What a DUF4440 domain asks of an antibody

Target, a DUF4440 domain-containing protein: MTISFNDPVKQEIWATLRALNDAWTQGDPDDLVNYFHPNMVAITATDRLRRDGAAECLAGWKGFAEATQIHHWEEIDPVIHVYGDAAVVAYYFDMSFTMGGQTINMGGRDMFFFAREKGRWWAVADQFSAYPA
Starting antibody, with each chain numbered from its own first residue: VH: DVQLQESGPSLVKPSQTLSLTCSVTGDTDFFGMWSWIRKFPGNRLEYMGYVNVLGSTNYNPSLKSRISITRDTSKNQYYLDLNSVTTEDTATYYCANVFFDYWGQGTLVTVSA VL: DIVLTQSPATLSVTPGNSVSLSCRASQSVSNLLHWYQQKSHESPRLLIKYGSILESGIPSRFSGSGSGTDFTLSINSVETEDFGMYFCQQDYGKGRTFGGGTKLEIK

A model of the two together, with the target as the first chain:
């Protein structure tokens, strides 16, 4: 089932988020910088410190994608709230991947913040929160 | 506003390297990710590759052995080198941003003996 | 490589009539499919992004639909400035490819 939104603005934000997630799950992780604002900040499930800026964020996503073989990724029950040129996207996720010869199944929640600049929506923040093991 | 301008030779001999420059001016806050596309006689468009803000490249697999895209961020210039050209490389060459929503005017390059 | 097949290659239309242009991908590209117009002696212009999102400044007579493998660009009530080449382009996975194009010409 294809997730879609009737609101054209929400649909564009969703399409951008889908492109971002396709890049690291199925595509070329280097394409993530096409969606990351230069000042993006990310908080991961396991790092003690935040990642500041597009380069540090790319290193995180690319490092994971290169260390794993991703078998399944799904965004579940997304919600999008738009506040002018800012937006929040939240969804549950489910994924399966192999790392170091071990297949891992993981679920959790993901919350992205977007800002519209020069006619495009950019990811400006992300909090990735895996469910406890 | 961003403006892109291609420059370089209009005629290149077979077996030589085609070298083009893309000069970018205006509001470069679009994060400096630039690509090369070409249009053959007969209206076929071909993506060639891009270079991102971190200096990493993505190349069309059919060109990977012959193509190099580099940059000089201090000049806002982006360079295409295509080695070992043949007459089949005759095309109009465009630079564009990575989303292909900003394009240069294009420059026709003819490969002929 | 993901091959994009556009049909028809040429479409003749009388101004005021409506048309649909097809782009079929050799495998799913999700909604990472975009449409461009190129008039004679001009650079390509983005019309539709992500399958269905109209680019700012593009007339509302243009629309896009589809996802996965089958995409359609529709032009309601074609105007004389709409004649030219139309290309689809995907940026799914590794590599980016264009379709072969559809020439929209006056009947």
């Amino acid at each position: 089932m294809t997730i879609s939104f009737n609101d054209p603005v929400k649909q564009e934000i969703w399409a951008t988020l889908r492109a971002l997630n396709d890049a690291w799950t199925q595509g070329d992780p280097d394409d993530l910088v096409n969606y990351f604002h230069p000042n993006m900040v990310a908080i991961t499930a396991t790092d003690r410190l935040r990642r500041d800026g597009a380069a540090e964020c790319l290193a995180g996503w690319k490092g994971f994608a290169e260390a794993t073989q991703i078998h399944h990724w799904e965004e579940i029950d997304p919600v999008i709230h738009v506040y002018g040129d800012a937006a929040v996207v939240a969804y549950y996720f489910d994924m399966s991947f192999t790392m170091g010869g071990q297949t891992i199944n993981m679920g959790g929640r993901d919350m992205f913040f977007f800002a519209r600049e020069k006619g495009r929506w950019w990811a400006v923040a992300d909090q990735f929160s895996a469910y406890p093991a | 506003d961003v403006q892109l301008q291609e420059s370089g030779p209009s005629l290149v001999k077979p077996s030589q390297t085609l070298s083009l420059t893309c000069s970018v001016t205006g509001d470069t806050d679009f994060f400096g990710m630039w690509s090369w596309i070409r249009k053959f006689p007969g209206n076929r468009l071909e993506y060639m590759g891009y270079v991102n803000v971190l200096g990493s490249t993505n190349y069309n697999p059919s060109l990977k052995s012959r193509i190099s895209i580099t940059r000089d961020t201090s000049k806002n210039q982006y360079y295409l080198d295509l080695n070992s050209v043949t007459t089949e490389d005759t095309a109009t060459y465009y630079c564009a941003n990575v989303f292909f929503d900003y394009w240069g005017q294009g420059t026709l390059v003819t490969v002929s003996a | 490589d993901i091959v994009l097949t556009q049909s028809p290659a040429t479409l003749s239309v009388t101004p005021g009539n409506s048309v649909s242009l097809s782009c079929r991908a050799s495998q799913s590209v999700s909604n990472l499919l975009h449409w461009y117009q190129q008039k004679s002696h001009e650079s390509p212009r983005l019309l539709i992004k992500y399958g269905s999102i109209l680019e700012s400044g593009i007339p509302s007579r243009f629309s896009g639909s589809g996802s996965g493998t089958d995409f359609t660009l529709s032009i309601n009530s074609v105007e004389t400035e709409d004649f030219g080449m139309y290309f689809c382009q995907q940026d799914y996975g590794k590599g980016r490819t264009f379709g072969g194009g559809t020439k929209l010409e006056i009947k």
All structures here are computed models, and whether a change raises, lowers or preserves binding is likewise a computed judgement, not a measurement.

What happens if heavy-chain Asn58, in the second CDR loop (CDR-H2), loses its side chain through N58G? The design is inferior by the score, so the starting antibody stays the current lead. Asn58 hydrogen-bonds to target Asp28, while Gly58 has no steady contact with the target. The hydrogen bond from heavy-chain Tyr50 to target Asp31 disappears too. The likely reason is that glycine has no polar side chain to offer the acidic Asp28.

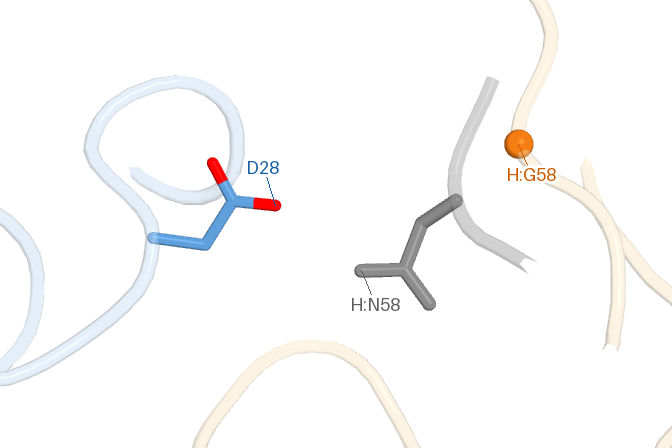
Close-up of heavy-chain N58G, with the old side chain in gray, the new one in orange and target Asp28 in blue. The close-ups each come from a single predicted structure, whose polar contacts are dashed; some don't hold up in repeat predictions, and the text doesn't count them.

Light-chain Ile53, in CDR-L2, rests against target Gln11 and Glu12. How does the smaller, more polar threonine of I53T do there? It is predicted to be strongly harmful, and the current lead stands. The model no longer settles on a reliable placement of the antibody, so the new contacts cannot be read. Threonine probably offers too little greasy surface to replace isoleucine's packing.

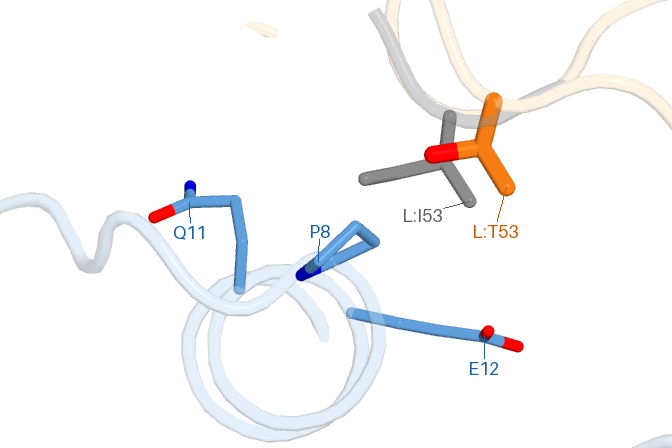
Close-up of light-chain I53T with target Pro8, Gln11 and Glu12.

Can three replacements at once, heavy-chain D27R with light-chain S30D + Y50N, improve on the lead? The trio is expected to reduce affinity sharply and is not kept. In the lead, heavy-chain Asp27 forms a salt bridge with target Lys118, light-chain Ser30 lies loosely near Asp22, and light-chain Tyr50 packs against Ala15. The new design has no dependable pose. Arg27 would bring positive charge towards the positive Lys118, a plausible fault, but the trio cannot show how much each replacement matters.

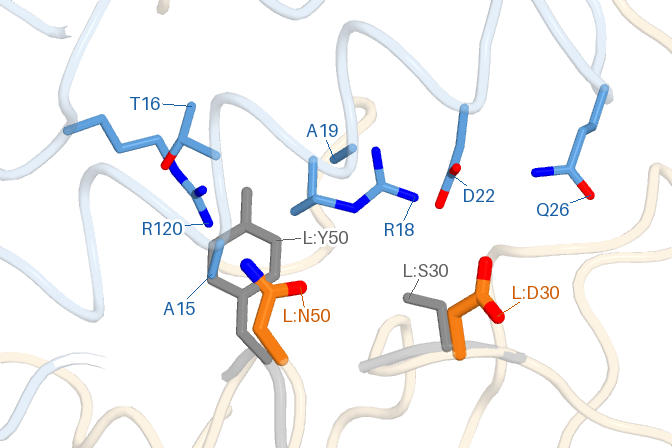
Close-up of light-chain Y50N and S30D, laid onto the earlier design's pose, with target Ala15, Thr16, Arg18, Ala19, Asp22, Gln26 and Arg120.

Would a negative charge suit light-chain position 31, in CDR-L1, where N31E replaces an asparagine lying near target Ala15 and Arg18? By the score this design is far inferior, and the lead is unchanged. The result is puzzling, since glutamate's charge is opposite to that of Arg18. Asn31 makes only slight contact, and the replacement leaves no trustworthy pose, so the contacts do not explain the loss.

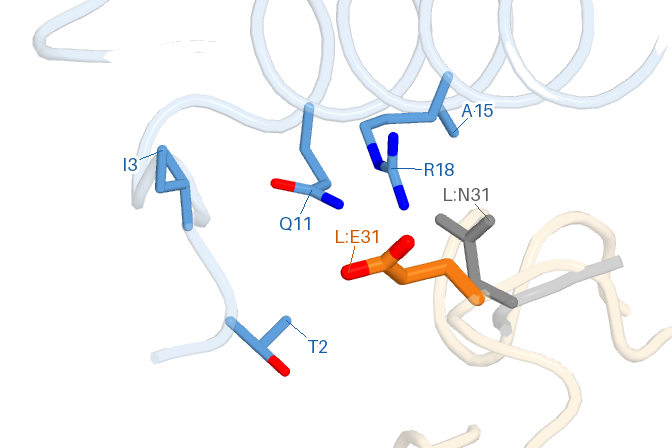
Close-up of light-chain N31E with target Thr2, Ile3, Gln11, Ala15 and Arg18.

Light-chain Lys94, in CDR-L3, only grazes target Asp28. Does K94A, which trims it to a methyl group, matter? It is predicted to be severely harmful, and the lead remains. The placement of the antibody becomes unreliable. Losing a positive charge near an acidic residue is a reasonable explanation, though the drop is larger than so light a contact would suggest.

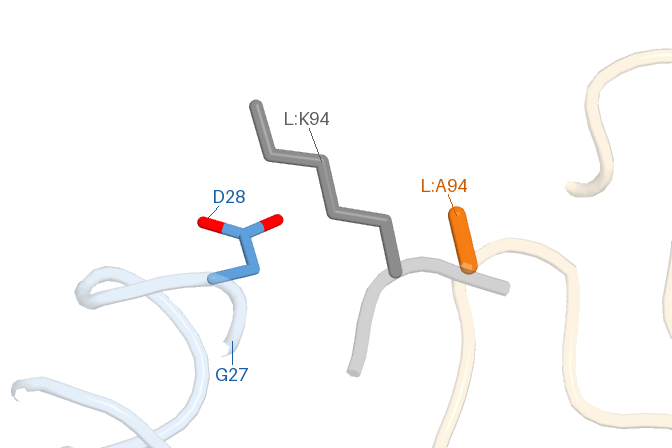
Close-up of light-chain K94A with target Gly27 and Asp28.

What of heavy-chain Y50K + F99D joined to light-chain Y92Q? This design is expected to lower affinity greatly, so it is set aside. In the lead, Tyr50 hydrogen-bonds to target Asp31, Phe99 of CDR-H3 packs on Asn34, Arg120 and Trp122, and light-chain Tyr92 both packs on and hydrogen-bonds to Gln26. No confident arrangement survives. Trading the aromatic Phe99 for a charged aspartate probably costs packing, but the three effects cannot be separated.

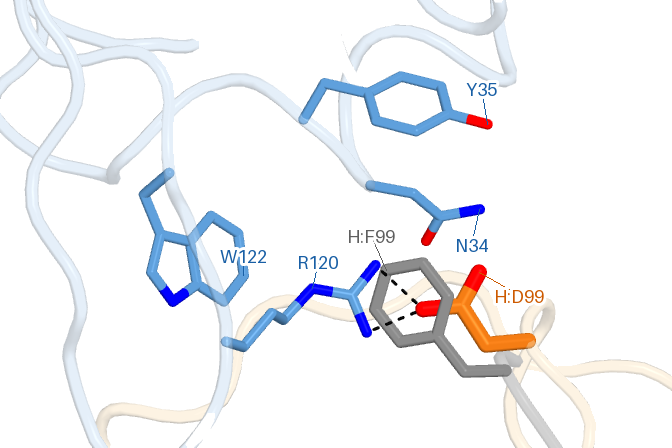
Close-up of heavy-chain F99D with target Asn34, Tyr35, Arg120 and Trp122.

Light-chain Gly93 sits beside target Gly27. Is there room for the large aromatic ring of G93F? The design is inferior by the score, and the lead holds. Phe93 gains only a slight touch on Gln26. Meanwhile heavy-chain Met33 and Val98 lose their packing on Asn34, and heavy-chain Asn58 loses its hydrogen bond to Asp28. The bulky ring may push neighbouring parts of the interface out of place.

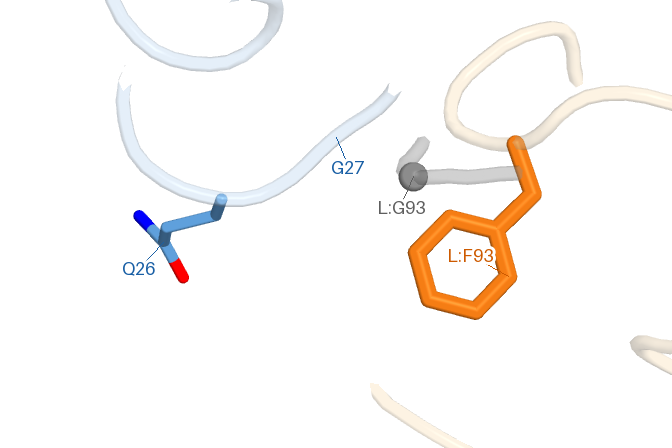
Close-up of light-chain G93F with target Gln26 and Gly27.

Heavy-chain position 58 returns, now with a long, positively charged side chain: what does N58K do? It is predicted to be helpful, and it becomes the current lead. The hydrogen bond to Asp28 gives way to salt bridges with target Asp28 and Asp31, and heavy-chain Tyr50 now packs on Asn34. There are costs: Met33 no longer packs on Val33, Val98 leaves Asn34, and light-chain Arg96 gives up its salt bridge with Asp31. Lysine's charge, opposite to that of the two aspartates, probably outweighs them.

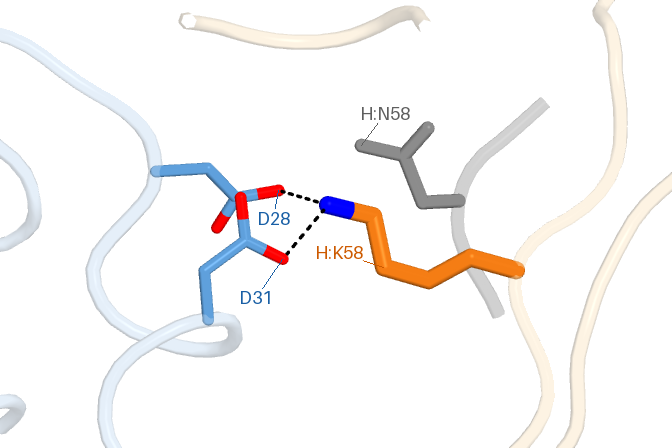
Close-up of heavy-chain N58K with target Asp28 and Asp31.

How does the new lead respond to heavy-chain Y50N + L54A with light-chain N31Y? The trio is predicted to be harmless but no better, so it is not carried forward. Tyr50 had bonded to Asp31 and Asn34, and Leu54 had packed on Val33 and Ala55; their replacements make no steady contact. The light-chain side chain at 31 switches its hydrogen bond from the backbone of Ala15 to that of Ile3. Why such losses leave the score level is not clear from the contacts.

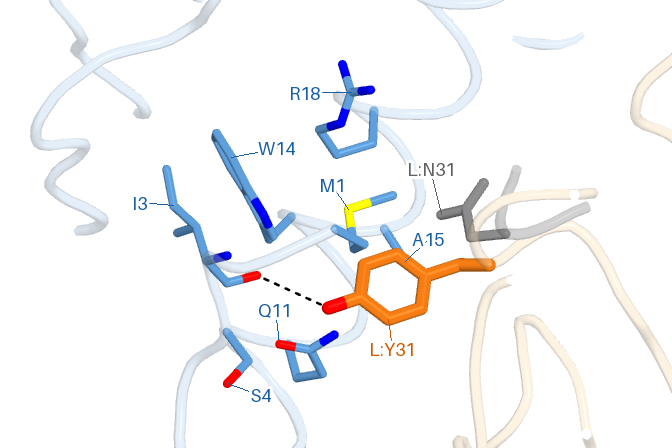
Close-up of light-chain N31Y with target Met1, Ile3, Ser4, Gln11, Trp14, Ala15 and Arg18.

What if three heavy-chain positions change together, as M33N + N52H + L54V? The score barely moves, and the lead stays. Met33 had packed on Asn34 and Trp122, whereas Asn33 hydrogen-bonds to Asn34. His52 keeps the packing on Val33 and adds a side-chain hydrogen bond to that residue's backbone, and Val54 still covers Val33 and Ala55. Tyr50, however, no longer packs on Asn34. Gains and losses may roughly cancel.

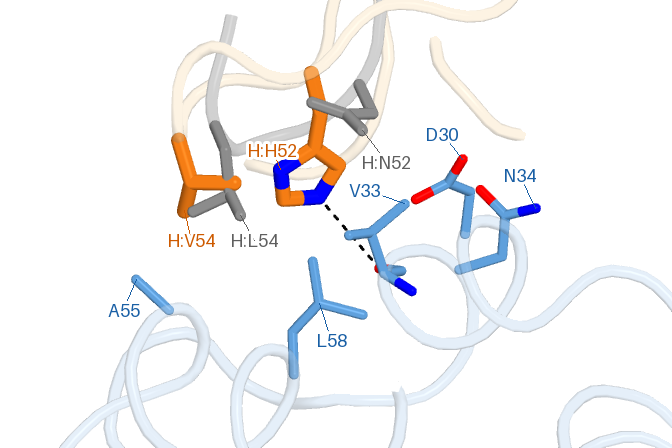
Close-up of heavy-chain L54V and N52H with target Asp30, Val33, Asn34, Ala55 and Leu58.

Does an aromatic side chain serve at heavy-chain position 33, when M33Y arrives with light-chain Y50S + G93E? This design is far inferior by the score, and the lead is kept. Before the change, Met33 packs on Asn34 and Trp122, light-chain Tyr50 packs on Ala15 and hydrogen-bonds to Arg120, and Gly93 lies close to Asp28 and Asp31. Afterwards the pose is unreliable. Glu93 would set negative charge near those aspartates, one possible cause among three.

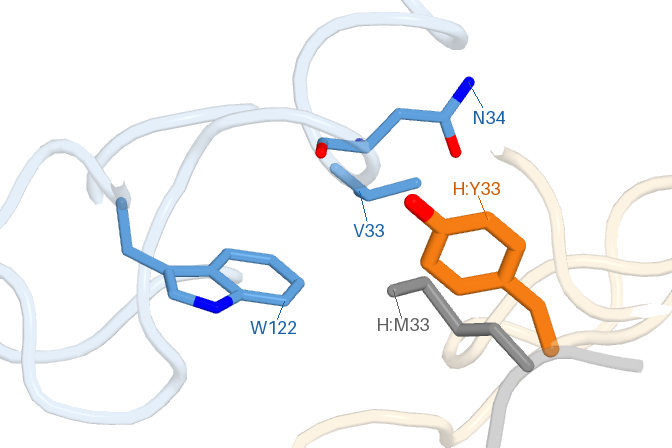
Close-up of heavy-chain M33Y with target Val33, Asn34 and Trp122.

Heavy-chain Val53, in CDR-H2, packs on target Val33. Does the one extra carbon of V53I make a difference? It is expected to leave affinity about where it was, so the lead does not change. Ile53 keeps Val33 and reaches Pro38 as well, while light-chain Lys49 no longer sits close to the like-charged Arg120. One greasy side chain replacing another fits a small effect.

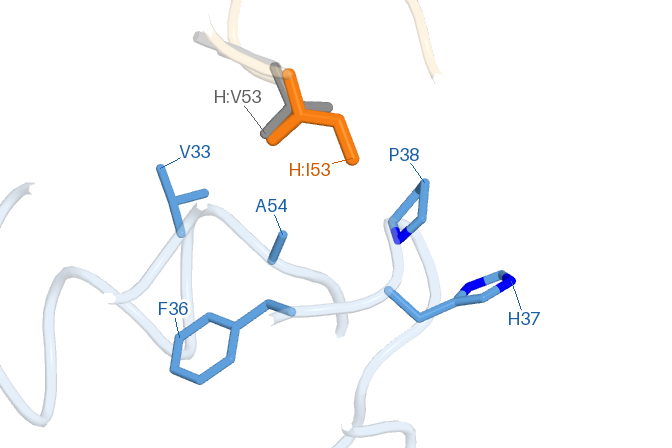
Close-up of heavy-chain V53I with target Val33, Phe36, His37, Pro38 and Ala54.

What follows from heavy-chain F31Y + Y50L with light-chain G93E? The combination is predicted to be deeply harmful and is dropped. Tyr31 does gain hydrogen bonds to His37 and Glu117 and keeps its packing on Pro38 and Trp122, though not on Lys118. Leu50 loses the hydrogen bonds to Asp31 and Asn34 and all steady contact, a loss that fits leucine's lack of polar groups. Glu93 only brushes Gln26. The share of each replacement remains unknown.

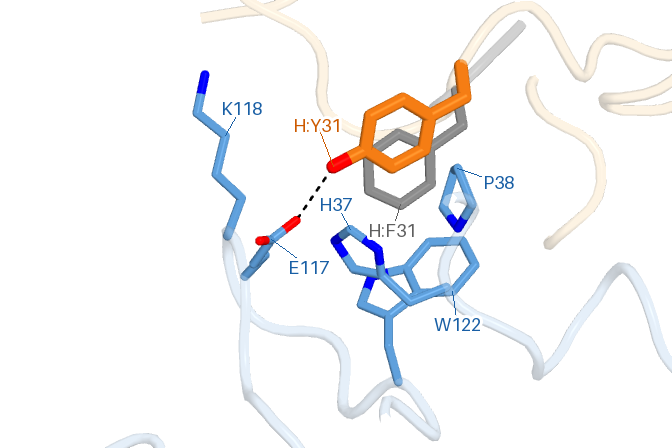
Close-up of heavy-chain F31Y with target His37, Pro38, Glu117, Lys118 and Trp122.

Light-chain Tyr92 packs on target Asp22 and Gln26 and hydrogen-bonds to Gln26. Can leucine, in Y92L, take over? This design is superior by the score and becomes the current lead. Leu92 gives up the hydrogen bond but packs on Asp22, Gln26 and Gly27. Nearby, Tyr50 gains packing on Ala19 and Lys94 on Asp28, while Ile53 loses Glu12. A compact greasy side chain seems to fit well here.

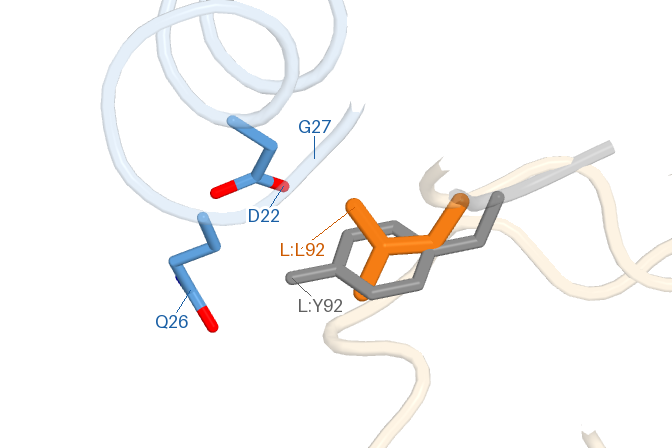
Close-up of light-chain Y92L with target Asp22, Gln26 and Gly27.

Would a charge work at that same position, when light-chain N31P + L92E joins heavy-chain L54I? Affinity is expected to fall steeply, and the lead survives. Glu92 loses all steady contact, plausibly because its negative charge is unwelcome near Asp22. Ile54 keeps Ala54 and Ala55 but not Val33, and Pro31 makes only slight contacts. Light-chain Ser30 also loses its hydrogen bond to Asp22. None of the three can be blamed alone.

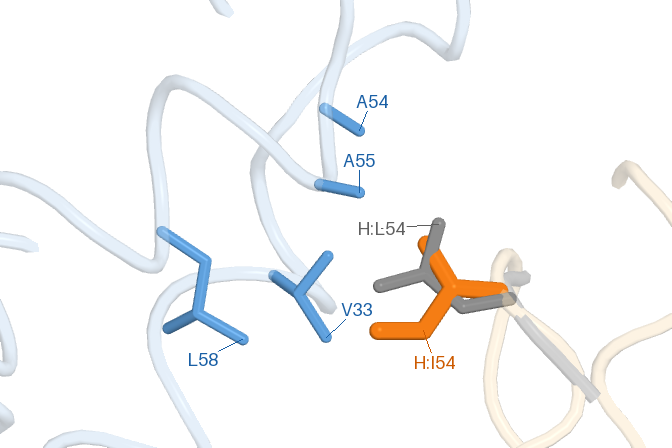
Close-up of heavy-chain L54I with target Val33, Ala54, Ala55 and Leu58.

How do heavy-chain F30W and light-chain L32Y + Y50T fare together? The trio is far inferior by the score and goes no further. Tyr32 looks good in isolation, keeping Ala19 and Asp22 and adding hydrogen bonds to Asp22 and the backbone of Arg18. But Trp30 has no steady contact, and Thr50 only skims Ala15, where Tyr50 had packed on both Ala15 and Ala19. Threonine's smaller size may account for that lost packing, though not necessarily for the whole result.

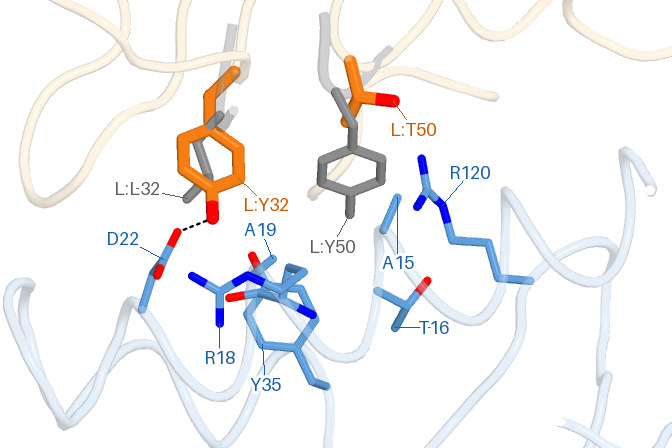
Close-up of light-chain L32Y and Y50T with target Ala15, Thr16, Arg18, Ala19, Asp22, Tyr35 and Arg120.

What do heavy-chain G32T + M33Q and light-chain R96K do as a set? They are predicted to be helpful, and the design takes over as the current lead. Gln33 swaps packing on Trp122 for a hydrogen bond to Asn34, which it still packs against. Lys96 forms a salt bridge with Asp31, where Arg96 had only grazed Asn34; Thr32 adds slight contacts. Heavy-chain Phe30 gains packing on Pro38, Glu117 and Trp122, while Phe31 leaves His37 and Trp122. Better-matched polarity and charge may help, but credit belongs to the set.

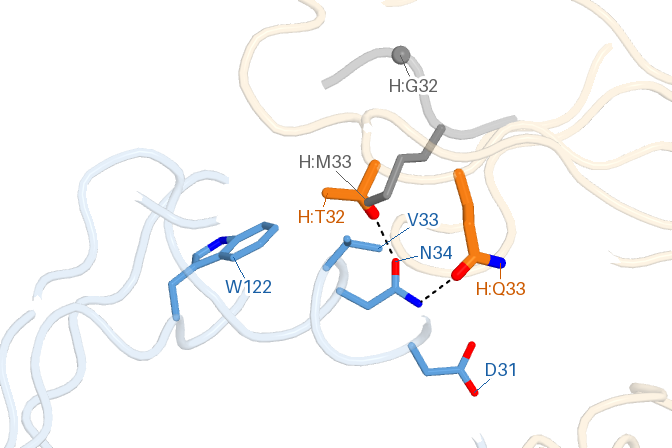
Close-up of heavy-chain M33Q and G32T, the old binder laid onto the new pose, with target Asp31, Val33, Asn34 and Trp122.

The best design overall is this last lead, which carries heavy-chain G32T + M33Q + N58K and light-chain Y92L + R96K and is predicted to be far superior to the starting antibody: VH: DVQLQESGPSLVKPSQTLSLTCSVTGDTDFFTQWSWIRKFPGNRLEYMGYVNVLGSTKYNPSLKSRISITRDTSKNQYYLDLNSVTTEDTATYYCANVFFDYWGQGTLVTVSA VL: DIVLTQSPATLSVTPGNSVSLSCRASQSVSNLLHWYQQKSHESPRLLIKYGSILESGIPSRFSGSGSGTDFTLSINSVETEDFGMYFCQQDLGKGKTFGGGTKLEIK

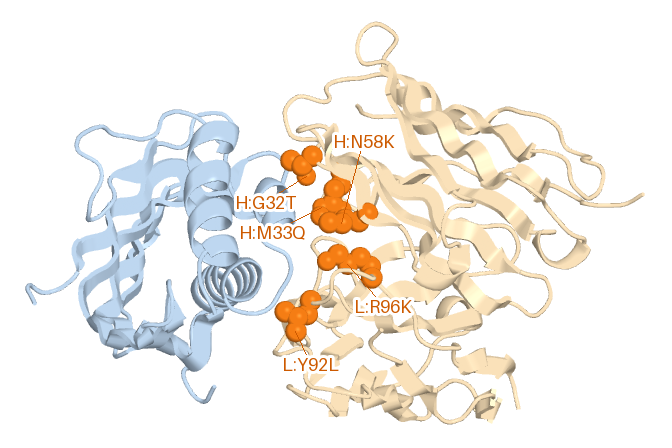
The whole final complex, with the target in pale blue, the binder in pale orange and the side chains that differ from the start as orange spheres.

What, then, does this target want from a binder? The predictions favor positive charge facing its acidic loop and helix end. Heavy-chain Lys58 pairs with Asp28 and Asp30 in the final model, and light-chain Lys96 pairs with Asp31. Light-chain Lys94 is also worth keeping, since alanine alone does great damage there. Negative charge belongs elsewhere: heavy-chain Asp27 meets Lys118, and light-chain Glu55 meets Arg120.

Greasy and aromatic side chains carry much of the rest. Light-chain Leu92 suits the patch of Asp22, Gln26 and Gly27, and Ile53 should stay greasy against Gln11, Glu12 and Ala15. Heavy-chain Phe30 and Phe99 cover the area around Asn34, Pro38, Arg120 and Trp122. Light-chain Tyr50 looks valuable, since asparagine, serine and threonine each appear in a strongly harmful design, though never alone. At heavy-chain 33, a polar side chain that can bond to Asn34 is favored or at least tolerated.

The clearest things to avoid are glycine at heavy-chain 58, phenylalanine at light-chain 93 and glutamate at light-chain 31, each tested singly. Glutamate at light-chain 92 or 93 is suspect, though it was seen only in combinations. Heavy-chain 53 and 54 seem more forgiving: isoleucine at 53 is harmless, and alanine or valine at 54 appears in designs that hold level.